Editing a nanobody against a bacterial carbonic anhydrase

Our target is a bacterial carbonic anhydrase, an enzyme that interconverts carbon dioxide and bicarbonate. The site we are looking at is a helical surface and the loops beside it.

Here is the target: MIYDEIDRKMNERTEWVLRRQMGIPNNRKLFVLACMDERLPVEDVLGIGLGDAHIFRNAGGLVTDDVIRSAVLTTRFFGTEEIIIVNHTECGMMSASPDQIMNALQQRVPDLLNGLAVDPLLPEFRLTDMDAYYRWLKMFEDVDQTAEAQIGFLRNHPLIPDHVEIHAYIYEVETGSLRRPHVRLGDRVNTAKAMQQG

And here is our starting nanobody: QVQLQESGGGLVQAGGSLRLSCAASGNISSIYYDGWYRQAPGKEREFVAGITSWKSSYADSVKGRFTISRDNAKNTVYLQMNSLKPEDTAVYYCAAFDDLTQRFYWGQGTQVTVSS

Modelled complex:
């Protein structure tokens, strides 16, 4: 278990003095939202290093309420001028439907139908409200369209300053390459022609 | 399901104006972002303008010339295009993003041709 290894090594850190000298504003004035998938080496893919960004990782690299909260804080109070979203191909958030996830949860935790509040301090999200569940989970089918929608949302959010540059990239796990999203007709993105042209 | 229908395209001389319309129908209650995109022959589809209930944004190439707006009573999004240039020639698509399905819905496109 990793906690045993951490316990054995936690007093061996020597870099903390240098890191303590770093301020809360980061060197690149950068906020990164990326998928938590282990195949996505965010710093390496973006060519950034220690102290260069505020980095947020979640399931899918998706603009959730906590991402919005973090983006507002970093851009309005900590000097961030740029937001980069990194989504990736073969993302786990494309591999199942919300209904399949709910069915799996109901088999393991049958009391979920009793109106469980996901966060008891914010009780308006109940797992028995299917519309709220779909919006909370945010599973998607097209990574390029998802990336485009997310930057459109943030660019047009009143709490994000107008001067903040917002861009999205797709990391291709198949090749290790980074590209811009290709915004195409939704139902045509998976055709042989559309895929061959990308 | 969301259906989008563009109208208002056509042929116009450089410096002229057009107004595109995008009428939405179906299950539209979960749409929170609308956009206009365009595609010239042999090029990728590119962002032109986007709008939420709060504000709008534009590609640099169209800022000051184009205006996106929404009429919620008619469920219609507009693109007012002024000072048109030959490089604005493209098929224009409206798009709407549905928060429940996590997908874009697209119109069929409307041709805009700007002659020099």
């Amino acid at each position: 278990m990793i906690y045993d290894e951490i316990d054995r090594k936690m007093n061996e850190r020597t870099e903390w003095v240098l890191r303590r000298q770093m301020g809360i504003p980061n060197n690149r004035k950068l906020f990164v939202l990326a998928c938590m998938d282990e195949r996505l080496p965010v710093e390496d893919v973006l060519g950034i290093g220690l102290g260069d960004a505020h980095i947020f990782r979640n399931a899918g690299g998706l603009v959730t309420d906590d991402v919005i909260r973090s983006a507002v804080l970093t851009t309005r109070f900590f000097g961030t001028e740029e937001i980069i979203i990194v989504n990736h191909t073969e993302c786990g958030m494309m591999s199942a439907s919300p209904d399949q996830i709910m069915n799996a949860l109901q088999q393991r935790v049958p009391d979920l139908l009793n109106g469980l509040a996901v966060d008891p301090l914010l009780p308006e999200f109940r797992l028995t409200d299917m519309d709220a569940y779909y919006r909370w989970l945010k599973m998607f089918e097209d990574v390029d369209q998802t990336a485009e929608a997310q930057i459109g949302f943030l660019r047009n959010h009143p709490l994000i300053p107008d001067h903040v540059e917002i861009h999205a990239y797709i990391y291709e796990v198949e090749t290790g390459s980074l590209r811009r999203p290709h915004v195409r007709l939704g139902d045509r993105v998976n055709t042989a022609k559309a895929m061959q042209q990308g | 399901q969301v259906q989008l229908q563009e109208s208002g395209g056509g042929l116009v001389q450089a410096g002229g104006s057009l107004r595109l319309s995008c009428a939405a129908s179906g299950n539209i209650s979960s749409i929170y972002y609308d956009g206009w995109y365009r595609q010239a022959p042999g090029k990728e589809r590119e962002f032109v303008a986007g709008i939420t209930s709060w504000k709008s944004s534009y590609a640099d190439s169209v800022k000051g010339r184009f205006t996106i707006s929404r009429d919620n009573a008619k469920n219609t999004v507009y693109l007012q295009m002024n000072s048109l240039k030959p490089e604005d020639t493209a098929v224009y698509y409206c798009a709407a993003f549905d928060d429940l399905t996590q997908r874009f819905y697209w119109g069929q496109g409307t041709q805009v041709t700007v002659s020099s």

Every structure here is generated by a model, and every effect on binding is predicted from those structures, not measured. Numbering runs sequentially along each chain and follows no antibody scheme.

At the outset, the binder's CDR3 lies along the target from Asp131 to Ala149, CDR1 meets Arg135, Gly152 and Phe153, and CDR2 gathers around Asn156. The framework reaches the target's Glu148 and its loop from Val183 to Leu185. Each trial edits the best design so far, which I'll call the working design.

1. With Tyr32Glu/Gln102Arg, the complex is predicted to hold about as tightly as with the working design. In CDR1, position 32 trades packing on target Phe153 for a salt bridge to Arg135. In CDR3, Arg102 keeps the glutamine's contacts but brings positive charge near target Lys138. Binder Asp99 loses its salt bridge to that lysine, and binder Ser30 its hydrogen bond to Arg135. Gains and losses may cancel, and we keep neither edit.

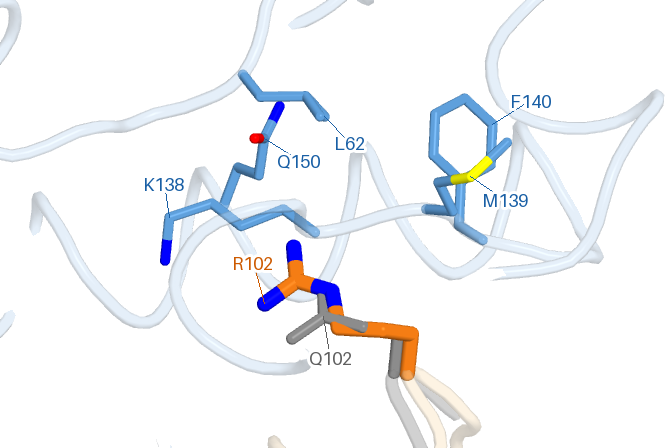
Gln102Arg beside target Lys138, Met139 and Phe140, with the old side chain gray, the new one orange and target residues blue. Each close-up shows one of several predicted models, with close polar atoms joined by dashes; some don't hold up in repeat predictions, and the text doesn't count them.

2. The Arg103Lys/Phe104His variant is expected to bind far worse. In CDR3, Arg103 pairs with target Glu141, while Phe104 lies against target Gln145, Glu148 and Ala149. A shorter cation and a more polar ring might serve these partners poorly, but the variant cannot be placed reliably, and we cannot separate the edits.

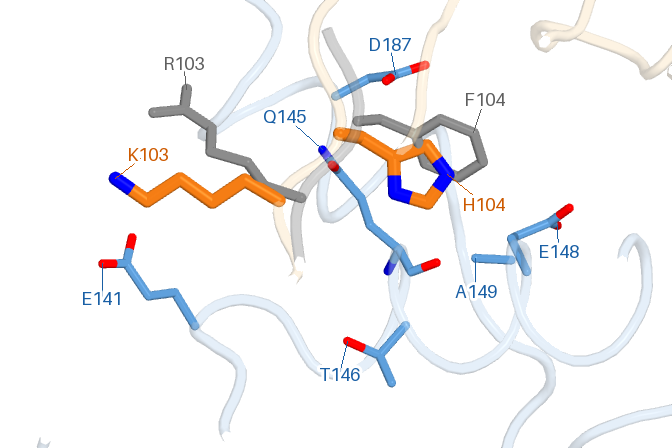
Arg103Lys/Phe104His with target Glu141, Gln145, Glu148 and Ala149.

3. I'd call Ser53Ala/Leu100Ile a predicted winner. Position 53, in CDR2, makes no lasting contact before or after. In CDR3, Ile100 keeps leucine's packing on target Asp131 and Tyr134 and adds Arg135, although binder Ser30 loses its hydrogen bond to that arginine and binder Tyr37 leaves target Val183. Isoleucine's branching may fit this helix better, but neither edit is tested alone. Both enter the working design.

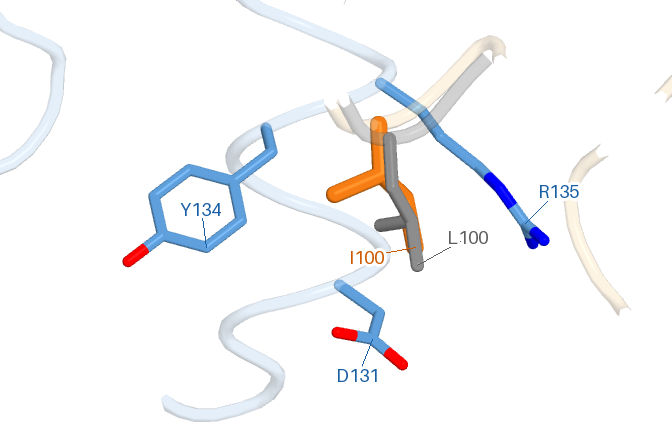
Leu100Ile with target Asp131, Tyr134 and Arg135.

4. What Phe104Tyr does to predicted binding is reduce it sharply. This CDR3 residue still rests on target Gln145, Glu148 and Ala149, and its backbone still bonds to Gln145, so the contacts don't explain the drop. Perhaps the added hydroxyl is costly to bury without a partner.

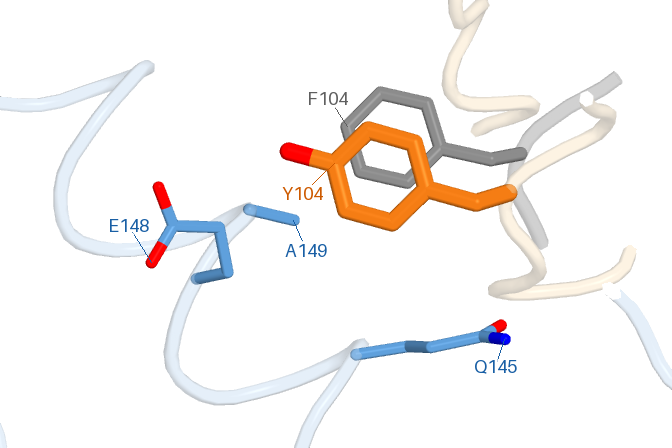
Phe104Tyr with target Gln145, Glu148 and Ala149.

5. The Gln102Glu variant shows greatly reduced binding in the model. Glutamate keeps the packing on the target loop from Lys138 to Phe140 and forms a salt bridge with Lys138, while binder Asp99 loses its own. The two CDR3 acids may compete for one lysine. Still, Asp99 loses that bridge in trial 1 with no net penalty, so the cost may lie in crowding or burying negative charge.

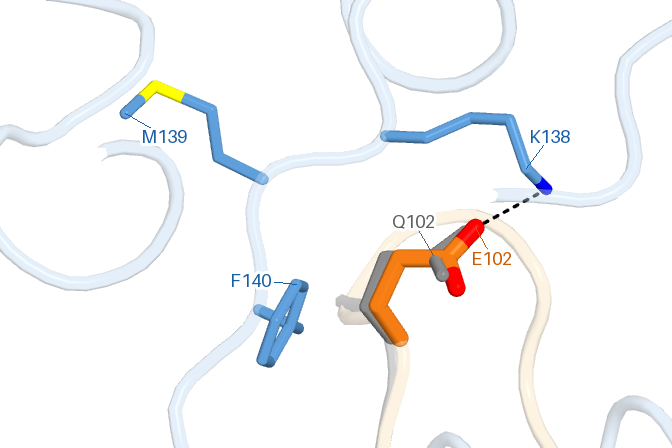
Gln102Glu with target Lys138, Met139 and Phe140.

6. With Tyr33His/Thr52Val, the complex is predicted to hold far less tightly. In the working design, CDR1's Tyr33 covers target Gly152, and CDR2's Thr52 hydrogen-bonds to the backbone of target Asn156. Histidine offers a smaller ring and valine has no hydroxyl. Either could matter, but we have no trustworthy arrangement of this complex to inspect.

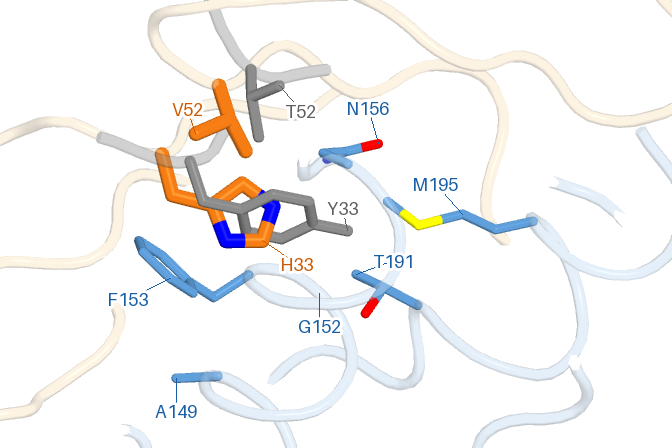
Tyr33His/Thr52Val with target Gly152, Phe153 and Asn156.

7. The Phe97Tyr variant is expected to bind about as well as the working design. Either ring at this CDR3 position sits on target Ala149, and the hydroxyl adds no contact. It seems merely tolerated, so phenylalanine stays.

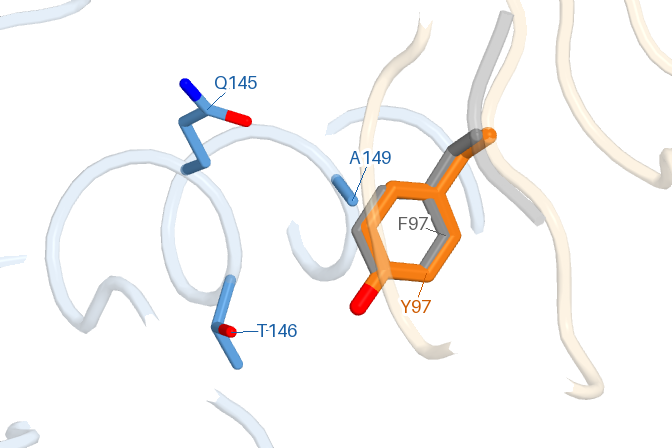
Phe97Tyr with target Gln145, Thr146 and Ala149.

8. I'd call Tyr33Phe/Gly50Glu a heavy loser for predicted binding. The ring over target Gly152 loses its hydroxyl, and a CDR2 glycine that only grazes target Asn156 gains a long, charged side chain. Crowding is plausible, but the model finds no convincing placement, and either edit could be responsible.

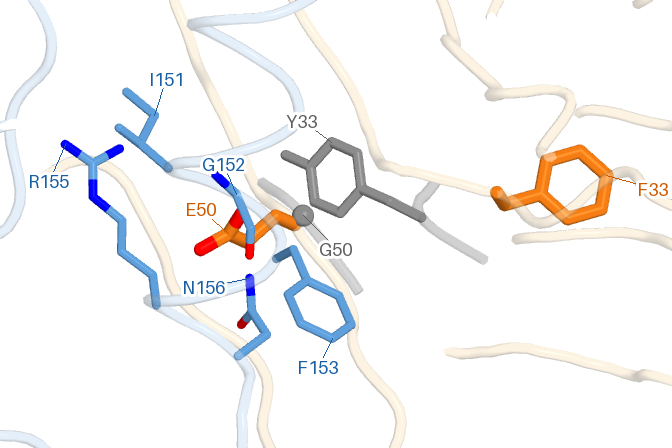
Tyr33Phe/Gly50Glu laid onto the earlier design's pose, with target Gly152, Arg155 and Asn156.

9. What Tyr33Leu/Asp99Gln does to computed binding is cut it severely. We give up the flat ring over target Gly152, where the absence of a side chain lets a ring lie close to the helix. We also remove the CDR3 charge that pairs with target Lys138. Both losses could hurt, though the new contacts are too uncertain to read.

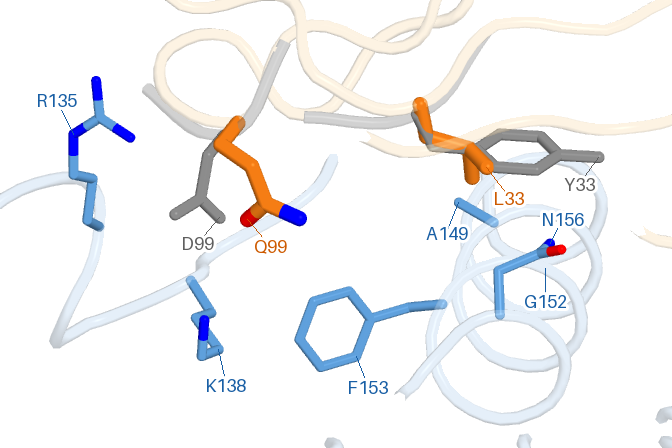
Tyr33Leu/Asp99Gln with target Arg135, Lys138 and Gly152.

10. The Ser57Phe variant shows much weaker predicted binding. This CDR2 serine hydrogen-bonds to target Asn156 through both backbone and side chain. Phenylalanine cannot make the side-chain bond, and its bulk may push the backbone away, which could be why the model cannot settle on a complex.

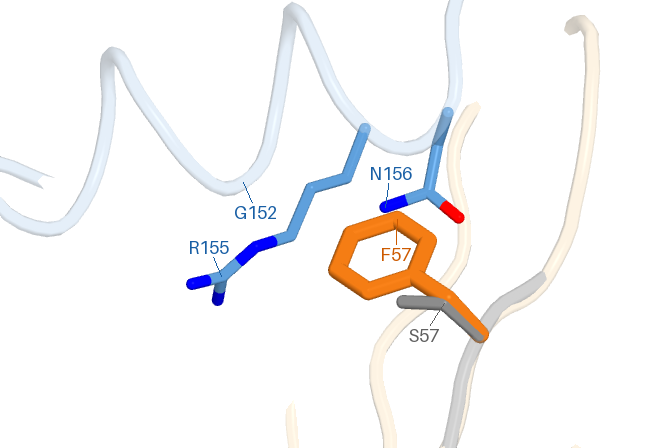
Ser57Phe laid onto the earlier design's pose, with target Gly152, Arg155 and Asn156.

11. With Gln102Leu/Phe104Tyr, the modelled complex holds far less tightly. These CDR3 positions normally meet the target's Lys138 loop and Gln145 helix, but the variant has no dependable placement. Phe104Tyr is already damaging alone, so we learn little here about the leucine.

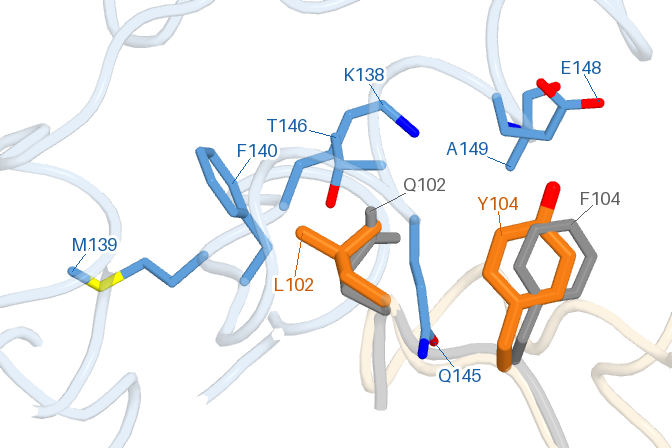
Gln102Leu/Phe104Tyr laid onto the earlier design's pose, with target Lys138, Phe140, Gln145 and Glu148.

12. The Gln102Leu variant, on its own, is expected to bind far worse. Glutamine lies along target Lys138, Met139 and Phe140, whereas leucine leaves the binder's position unresolved. Since glutamate also fares badly, I infer that this spot suits a polar side chain without negative charge.

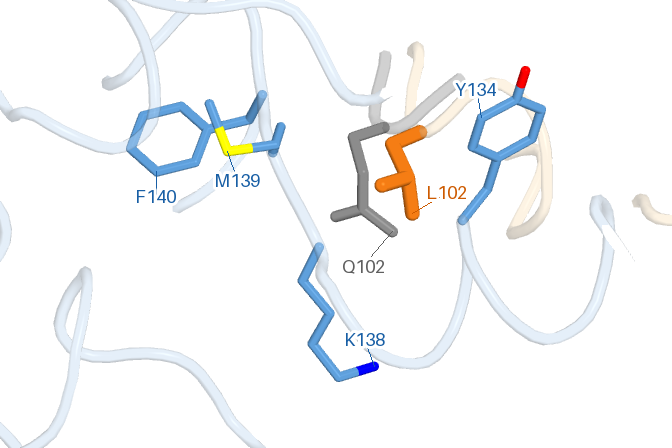
Gln102Leu with target Tyr134, Lys138, Met139 and Phe140.

13. I'd call Trp54Gly a predicted loser by a wide margin. This CDR2 tryptophan spreads across target Phe153, His157 and Pro158, and glycine keeps none of that contact. Binder Lys55 gains hydrogen bonds to the target backbone at Arg155 and His157, apparently too little to replace a broad aromatic surface.

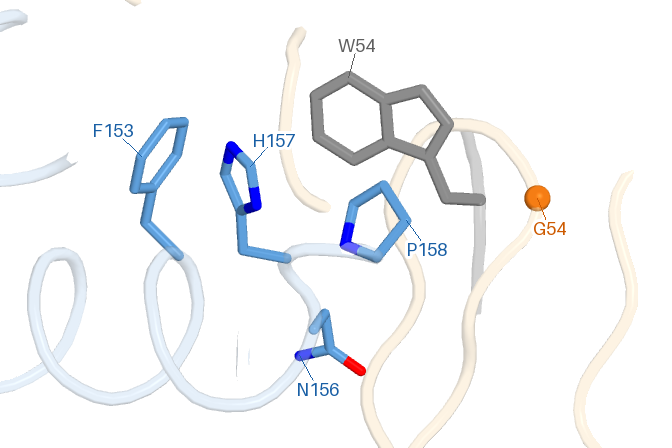
Trp54Gly with target Phe153, His157 and Pro158.

14. What Phe97Trp does to predicted binding is improve it. Phenylalanine reaches only target Ala149, while tryptophan also lies against Gln145 and Thr146. Its double ring probably covers helix surface that neither phenylalanine nor tyrosine can span. Trp97 joins the working design.

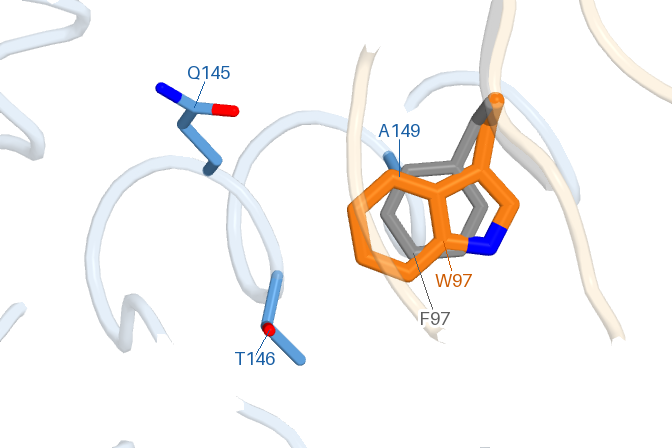
Phe97Trp with target Gln145, Thr146 and Ala149.

15. The Thr52Val variant shows sharply reduced binding in the model. Valine has nearly threonine's shape and still touches target Asn156, but the hydrogen bond to that residue's backbone is gone. Binder Trp54 also loses contact with target His157, and binder Asp99 with target Arg135, despite a new bond from binder Lys55 to the His157 backbone. The hydroxyl probably helps seat CDR2.

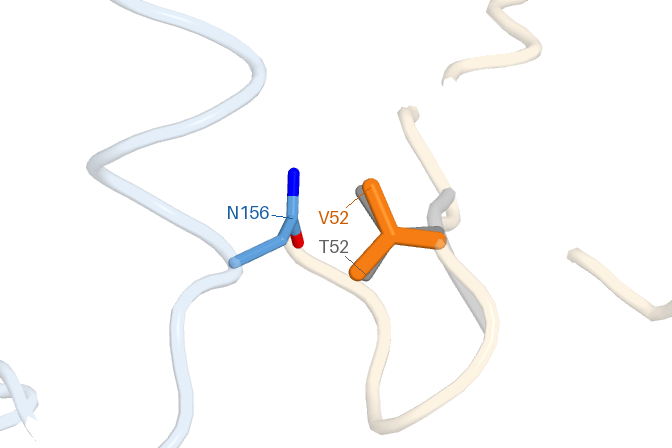
Thr52Val with target Asn156.

16. With Tyr32Met, the complex is predicted to hold more tightly than with the working design. The CDR1 tyrosine rests against target Phe153, whereas the flexible methionine only brushes it, so the contacts don't account for the gain. We carry Met32 forward.

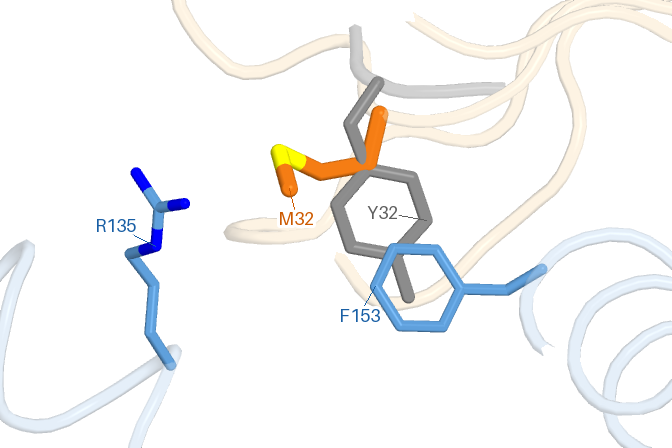
Tyr32Met with target Arg135 and Phe153.

That makes Tyr32Met/Ser53Ala/Phe97Trp/Leu100Ile our best design, with a confidently modelled interface and far better predicted binding than the start.

Here is its sequence: QVQLQESGGGLVQAGGSLRLSCAASGNISSIMYDGWYRQAPGKEREFVAGITAWKSSYADSVKGRFTISRDNAKNTVYLQMNSLKPEDTAVYYCAAWDDITQRFYWGQGTQVTVSS

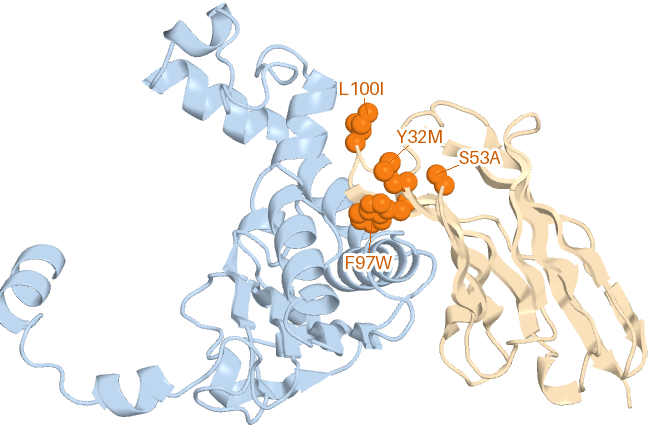
The whole final complex, with the target pale blue, the binder pale orange and side chains that differ from the start as orange spheres.

So what does this target want? The predictions favor broad aromatic side chains on the binder: Trp97 and Phe104 against the target helix from Gln145 to Ala149, and Trp54 across target Phe153, His157 and Pro158. Around target Asn156, they favor the small hydroxyl side chains of binder Thr52 and Ser57. At target Lys138, they favor the binder's neutral, polar Gln102 alongside the Asp99 salt bridge. They also prefer binder Met32, and Ala53 and Ile100 as a pair.

I'd keep binder Tyr33 and Asp99, though neither is edited alone, along with the untested framework contacts: Tyr37 on target Glu148, and Arg45, Tyr93 and Trp106 on the target's Leu185 loop. In the binder, the predictions argue against adding a hydroxyl at 104 or removing one at 52, a bulky ring at 57, glycine at 54, and glutamate or leucine at 102.